# Editing a minibinder against YtcD

YtcD is a putative bacterial helix-turn-helix transcriptional regulator. The site is a largely helical surface, hydrophobic in the middle and bordered by charged side chains and a glycine-rich loop.

Target sequence: MRKQYTAITAATDAENALKLIEGRWKLLILFNLFGGQVKRFSELERHIPGISQKMLIQQLRQLEIDGLVKRIVHHQVPPKVEYCMTDWGQSLCPALDALLKWFELREELASKDISPMNHQS

Starting binder, 65 residues: EEDEEVSEEQMEALAKKNPQSRFMYRIYRRLLKALKKGKEDDEYIQSLIKAARRFLAYPLRKAQQ

Every structure and binding effect here is computed, not measured. Each variant edits the incumbent, the best binder so far, and its edits are dropped unless it takes over.

## Glu40→Phe, Leu48→Asp, Tyr58→Trp

How do two aromatics and an acid fare? They are predicted to be harmful, and no reliable pose emerges. In helix 3, Leu48 rests against target Leu28 and Phe31, where aspartate would probably bury a charge. The other edits may contribute: Tyr58 lies on target Gly36 and Gln37, though Glu40 has no steady partner.

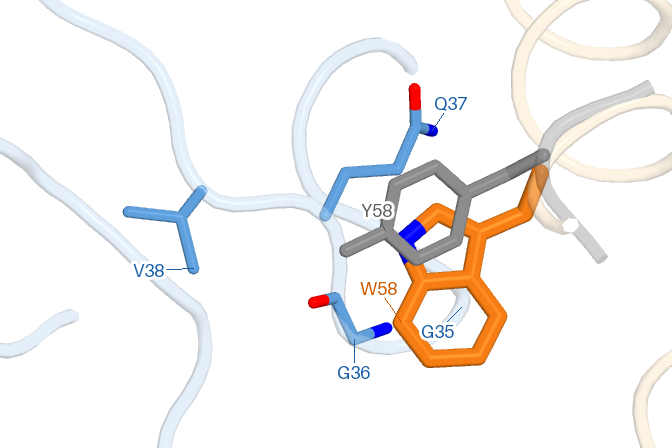
Tyr58→Trp overlaid on the earlier pose near target Gly36 and Gln37, with the old side chain gray, the new orange and the target blue. Throughout, dashed lines are the polar contacts of just the one model drawn; the text counts only contacts that most of the models share.

## Arg26→Lys, Lys33→His, Phe55→Thr

What follows from shrinking these side chains? The change is predicted to be neutral. Helix 2 loses salt bridges from position 26 to target Asp97 and from 33 to target Glu104. Thr55 still touches target Phe34 and adds hydrogen bonds to Gln37 and the Phe31 backbone, perhaps compensating.

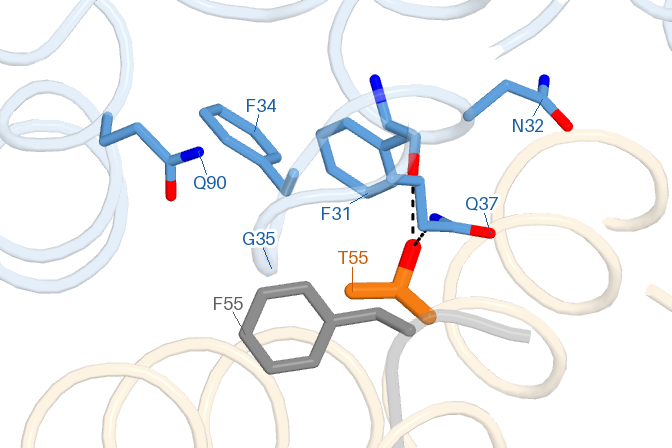
Phe55→Thr beside target Phe31, Phe34 and Gln37.

## Phe23→Tyr, Asp41→Asn

Does adding a hydroxyl and removing a charge matter? Both together are predicted to be harmless. Tyr23 keeps target Pro94 and Asp97 but leaves Cys93. In the binder's loop, Asn41 holds target Arg24 by a hydrogen bond instead of a salt bridge.

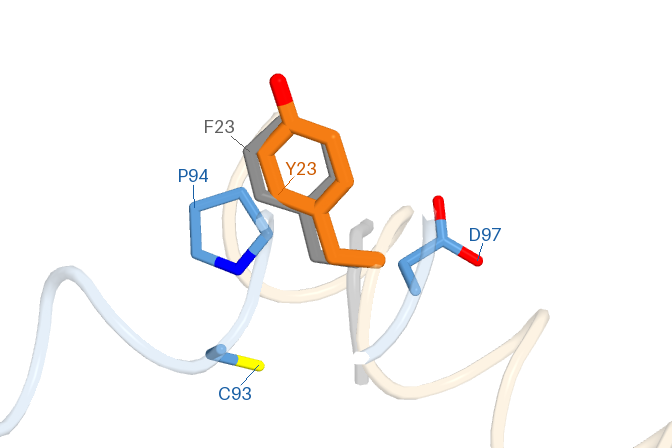
Phe23→Tyr beside target Cys93, Pro94 and Asp97.

## Met24→His, Arg54→Ile, Phe55→Lys, Tyr58→Phe

Where does this combination rank? It ranks worse, with an uncertain pose. Met24 and Phe55 both cover target Phe34, which polar replacements may suit poorly. Isoleucine also cannot make Arg54's hydrogen bond to target Asn32.

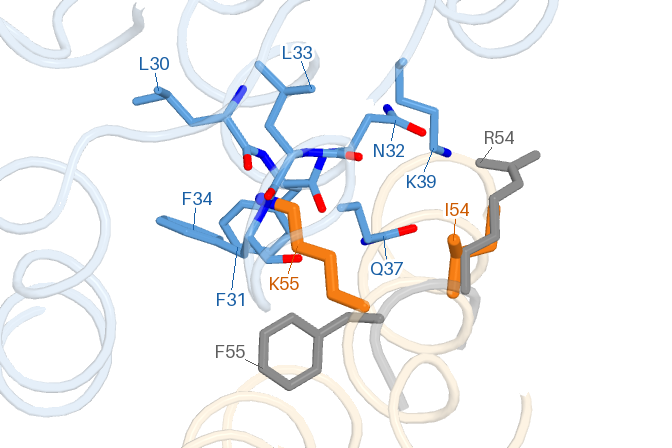
Phe55→Lys and Arg54→Ile overlaid on the earlier pose near target Asn32, Phe34 and Lys39.

## Phe23→Gly, Ile27→Phe, Arg54→Tyr

Can the rings be redistributed? Predicted affinity is lower, and the placement is unresolved. Glycine removes the ring lying on target Cys93, Pro94 and Asp97, and may weaken helix 2. Phenylalanine could crowd Ile27's place between target Phe31 and Leu100, while Arg54 is lost too.

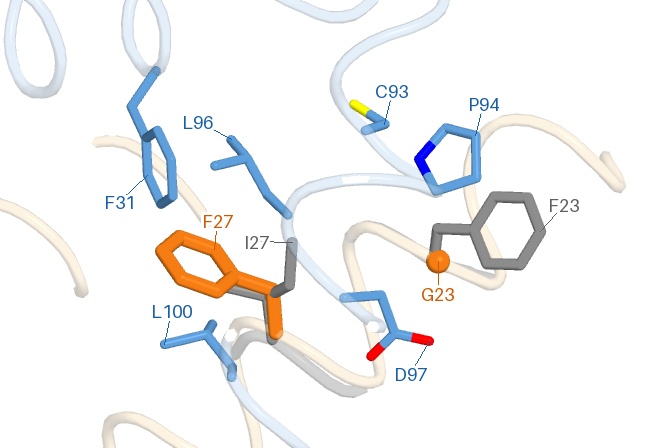
Ile27→Phe and Phe23→Gly overlaid on the earlier pose near target Phe31, Cys93 and Leu100.

## Leu31→Met, Tyr44→Asp, Leu48→Arg

What do new charges in helix 3 do? The variant is predicted to be deleterious and has no dependable pose. Tyr44 and Leu48 share target Leu28, so charges there likely spoil hydrophobic packing. Binder Leu31 only grazes target Phe31, making it a weaker suspect.

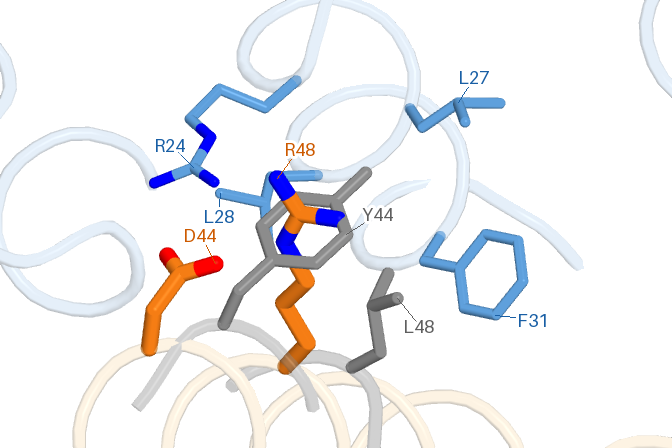
Leu48→Arg and Tyr44→Asp overlaid on the earlier pose near target Arg24, Leu28 and Phe31.

## Lys33→Arg, Phe55→Tyr

How does a conservative pair compare? It ranks about level. Arg33 preserves the salt bridge to target Glu104, and Tyr55 still covers target Phe34 and Gly35, although binder Gln20 loses its hydrogen bond to target Gln90.

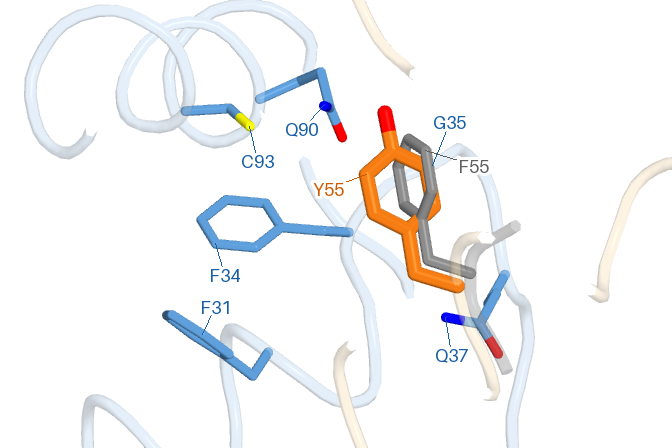
Phe55→Tyr beside target Phe34 and Gly35.

## Arg30→Leu, Glu43→Lys

What happens when the charges shift? Predicted affinity is essentially unchanged. Leu30 gives up salt bridges to target Asp97 and Glu104 but keeps touching Leu100. Binder Phe23 gains target Leu96 and Leu100, so packing may offset the loss. Lys43 finds no lasting partner.

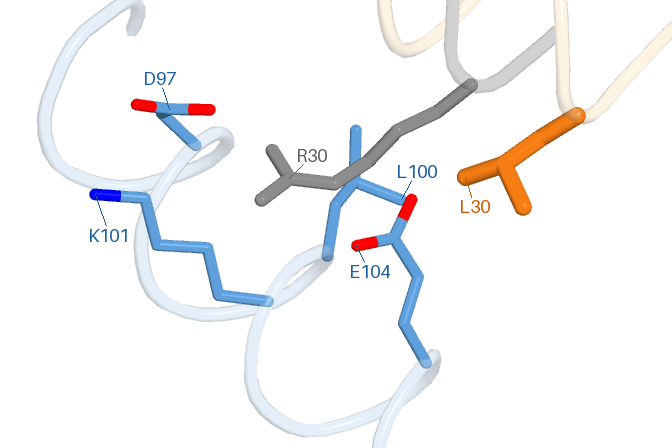
Arg30→Leu beside target Asp97, Leu100 and Glu104.

## Arg30→Asn, Lys33→Asn, Lys39→Thr, Tyr44→Asn

How do small polar residues perform? They are predicted to be harmful, leaving the pose in doubt. The salt bridges from positions 30 and 33 to target Glu104 were each dispensable earlier. Losing both, along with Tyr44's ring against target Arg24 and Leu28, may be too much.

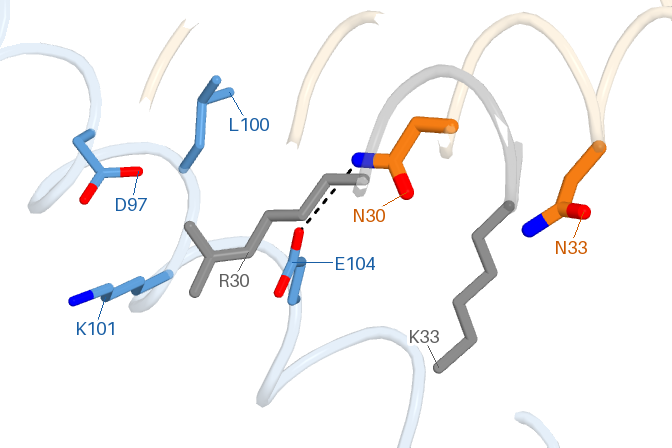
Arg30→Asn and Lys33→Asn near target Asp97 and Glu104.

## Met24→Glu, Ile27→Tyr, Asp41→Gln

What does this set do to the ranking? The variant ranks worse, without a trustworthy pose. Glutamate would bring charge to target Phe34, and tyrosine bulk and a hydroxyl to target Phe31. Either could hurt, and Gln41 cannot form the salt bridge to target Arg24.

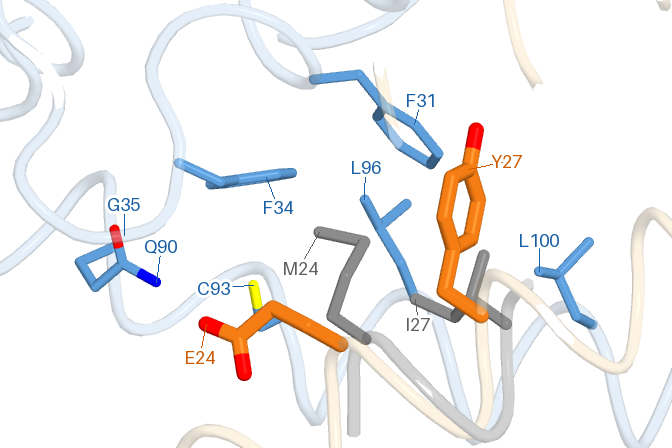
Ile27→Tyr and Met24→Glu overlaid on the earlier pose near target Phe31, Phe34 and Leu100.

## Met24→Phe, Phe55→Tyr

What comes of these aromatic edits? Predicted affinity falls, and no firm pose is found. Tyr55 was tolerated earlier, but both positions meet target Phe34, so the new rings may compete for room. The contacts cannot settle this.

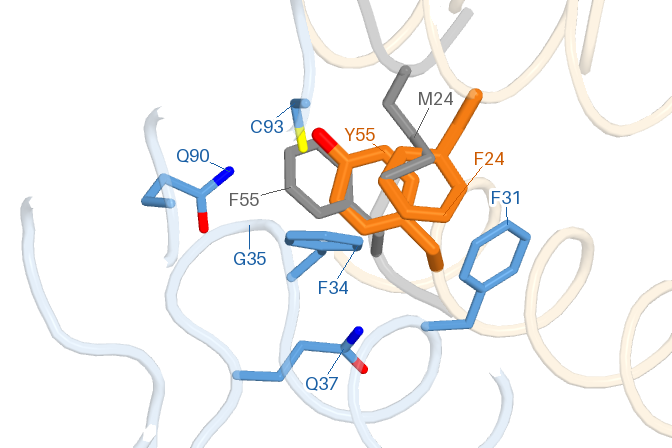
Phe55→Tyr and Met24→Phe near target Phe31 and Phe34.

## Glu5→Asn, Val6→Ile, Met24→Phe, Ser47→Ala

How does Phe24 fare in this company? The variant is predicted to be strongly beneficial and becomes the incumbent. Phe24 reaches target Phe31 as well as Phe34, and Ala47 settles against target Leu28, which serine only brushed. Binder Glu1 and Arg30 gain salt bridges to target Arg46 and Glu107, respectively, while loop positions 5 and 6 make no steady contact. Fuller hydrophobic coverage is a plausible cause, but no edit is isolated. Phe24 evidently depends on its context.

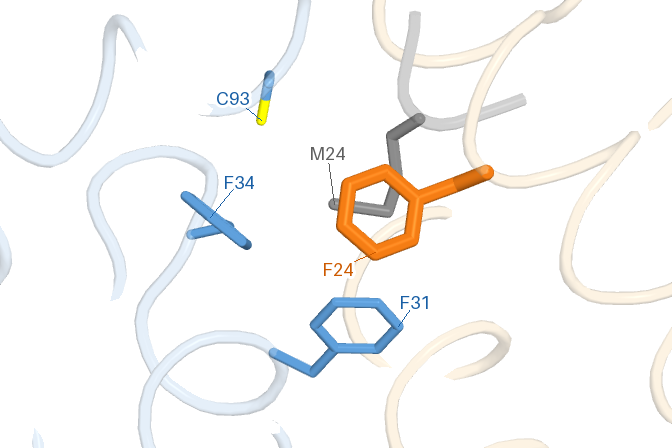
Met24→Phe beside target Phe31 and Phe34.

## Glu1→Arg, Arg26→Lys, Ala47→Phe, Arg54→Glu

What do these charge and size changes bring? The variant ranks far worse and cannot be placed reliably. Arg1 would face target Arg46, Phe47 may crowd target Leu28, and Glu54 replaces an arginine bonded to target Asn32 and His47. Lys26 was tolerated before, though Arg26 now bridges both Asp97 and Glu104 of the target.

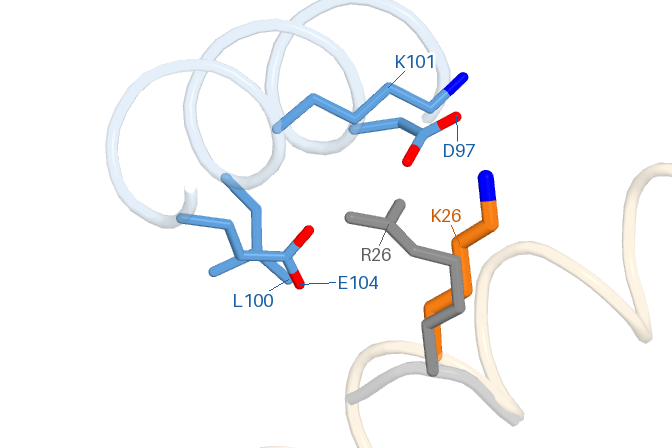
Arg26→Lys overlaid on the earlier pose near target Asp97, Lys101 and Glu104.

## Arg30→Asp, Asp41→Asn

Does it matter where the binder carries an acid? Predicted affinity is much lower. Arg30's salt bridges to target Glu104 and Glu107 vanish, and Asp30 sits near Glu104's like charge. Since leucine was tolerated earlier, repulsion and lost packing are likely causes. Asn41 also lets go of target Arg24 this time.

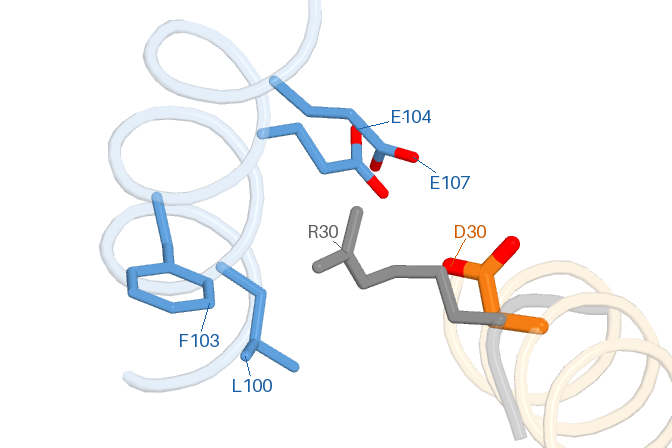
Arg30→Asp beside target Leu100, Glu104 and Glu107.

## Ile27→Leu, Pro59→Gln

What do an isomer swap and a proline replacement do? They are predicted to be helpful, giving a new incumbent. Leu27 keeps target Phe31 and cedes Leu100, which binder Phe23 picks up. Gln59 hydrogen-bonds to the backbone of target Gly35, where proline made no steady contact, and may also stabilize helix 3. The credit cannot be divided.

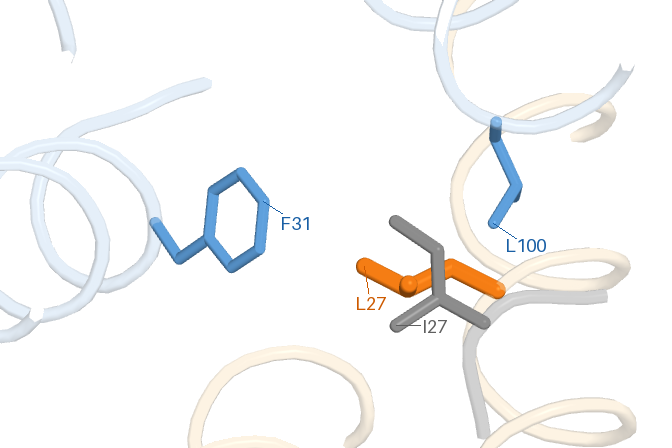
Ile27→Leu beside target Phe31 and Leu100.

## Tyr44→Trp, Arg54→Gln, Phe55→Ser

How does helix 3 take this reshaping? It is predicted to be severely deleterious, with no settled pose. Tryptophan lacks the hydroxyl with which Tyr44 presumably bonds to target Arg24's backbone. Glutamine may not reach Arg54's partners, and serine offers target Phe34 little cover, though threonine was tolerated earlier.

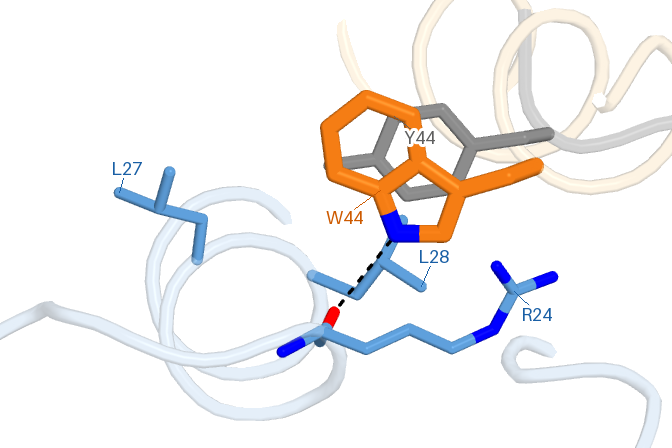
Tyr44→Trp near target Arg24, Leu27 and Leu28.

## Ala47→Leu, Lys50→Arg, Tyr58→Phe

Where do these helix 3 edits land? The variant ranks better and takes over as incumbent. Leu47 touches target Leu28 and Pro49 as alanine did, perhaps filling the space more fully. Phe58 stays on target Gly36 and Gln37 but loses a backbone hydrogen bond, and Arg50 has no steady partner. The contacts do not clearly explain the gain.

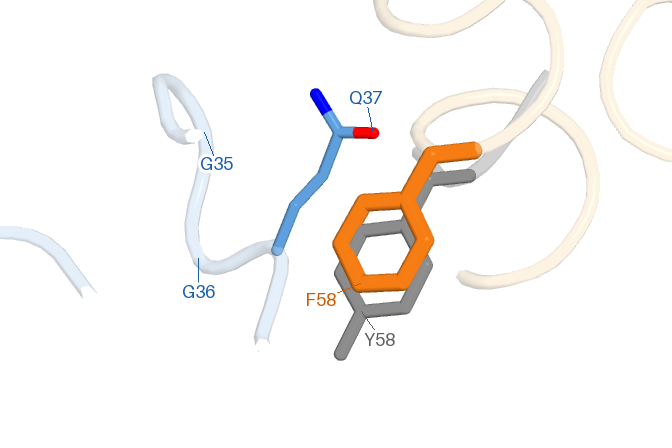
Tyr58→Phe beside target Gly35, Gly36 and Gln37.

## Arg26→Gln, Arg30→Thr

What is the effect of neutralizing both arginines? Predicted affinity is lower. Their salt bridges to target Asp97, Glu104 and Glu107 disappear. Gln26 merely skims target Lys101, and Thr30, unlike the earlier leucine, loses target Leu100, so reach may matter alongside charge.

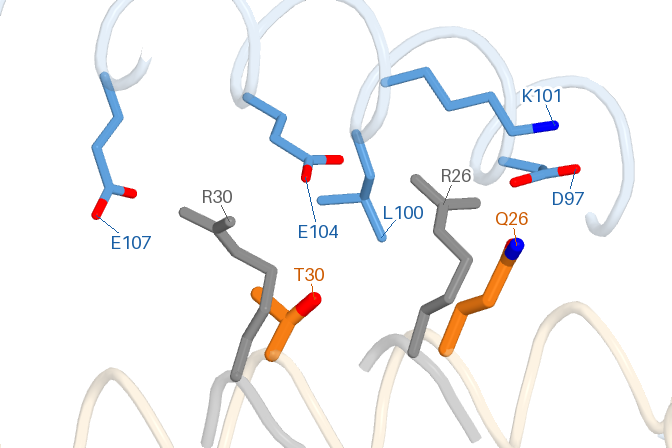
Arg26→Gln and Arg30→Thr beside target Asp97, Glu104 and Glu107.

## What YtcD wants from a binder

The best design carries Glu5→Asn, Val6→Ile, Met24→Phe, Ile27→Leu, Ser47→Leu, Lys50→Arg, Tyr58→Phe and Pro59→Gln. It ranks far better than the start, with a confidently predicted interface.

Final binder: EEDENISEEQMEALAKKNPQSRFFYRLYRRLLKALKKGKEDDEYIQLLIRAARRFLAFQLRKAQQ

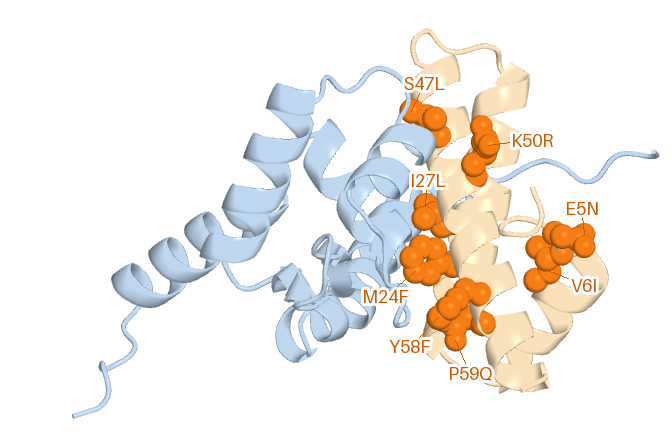
The final complex, with the target pale blue, the binder pale orange and side chains that differ from the start as orange spheres.

The predictions favor a hydrophobic center: binder Phe24, Leu27, Leu48 and Phe55 around target Phe31 and Phe34, Phe23 on target Leu96 and Leu100, and Tyr44 and Leu47 on target Leu28.

At the edges, they favor binder Arg26 and Arg30 facing the target's acidic Asp97, Glu104 and Glu107, with Asp41 opposite target Arg24. Binder Arg54 hydrogen-bonds to target Asn32 and His47, while Phe58 and Gln59 meet the glycine-rich loop.

They disfavor charges at binder positions 24, 44 and 48, aromatics at 27, an acid at 30, replacing Arg54, and pairing Phe24 with Tyr55. Because the edits came in groups, these preferences are inferences rather than single-residue rules.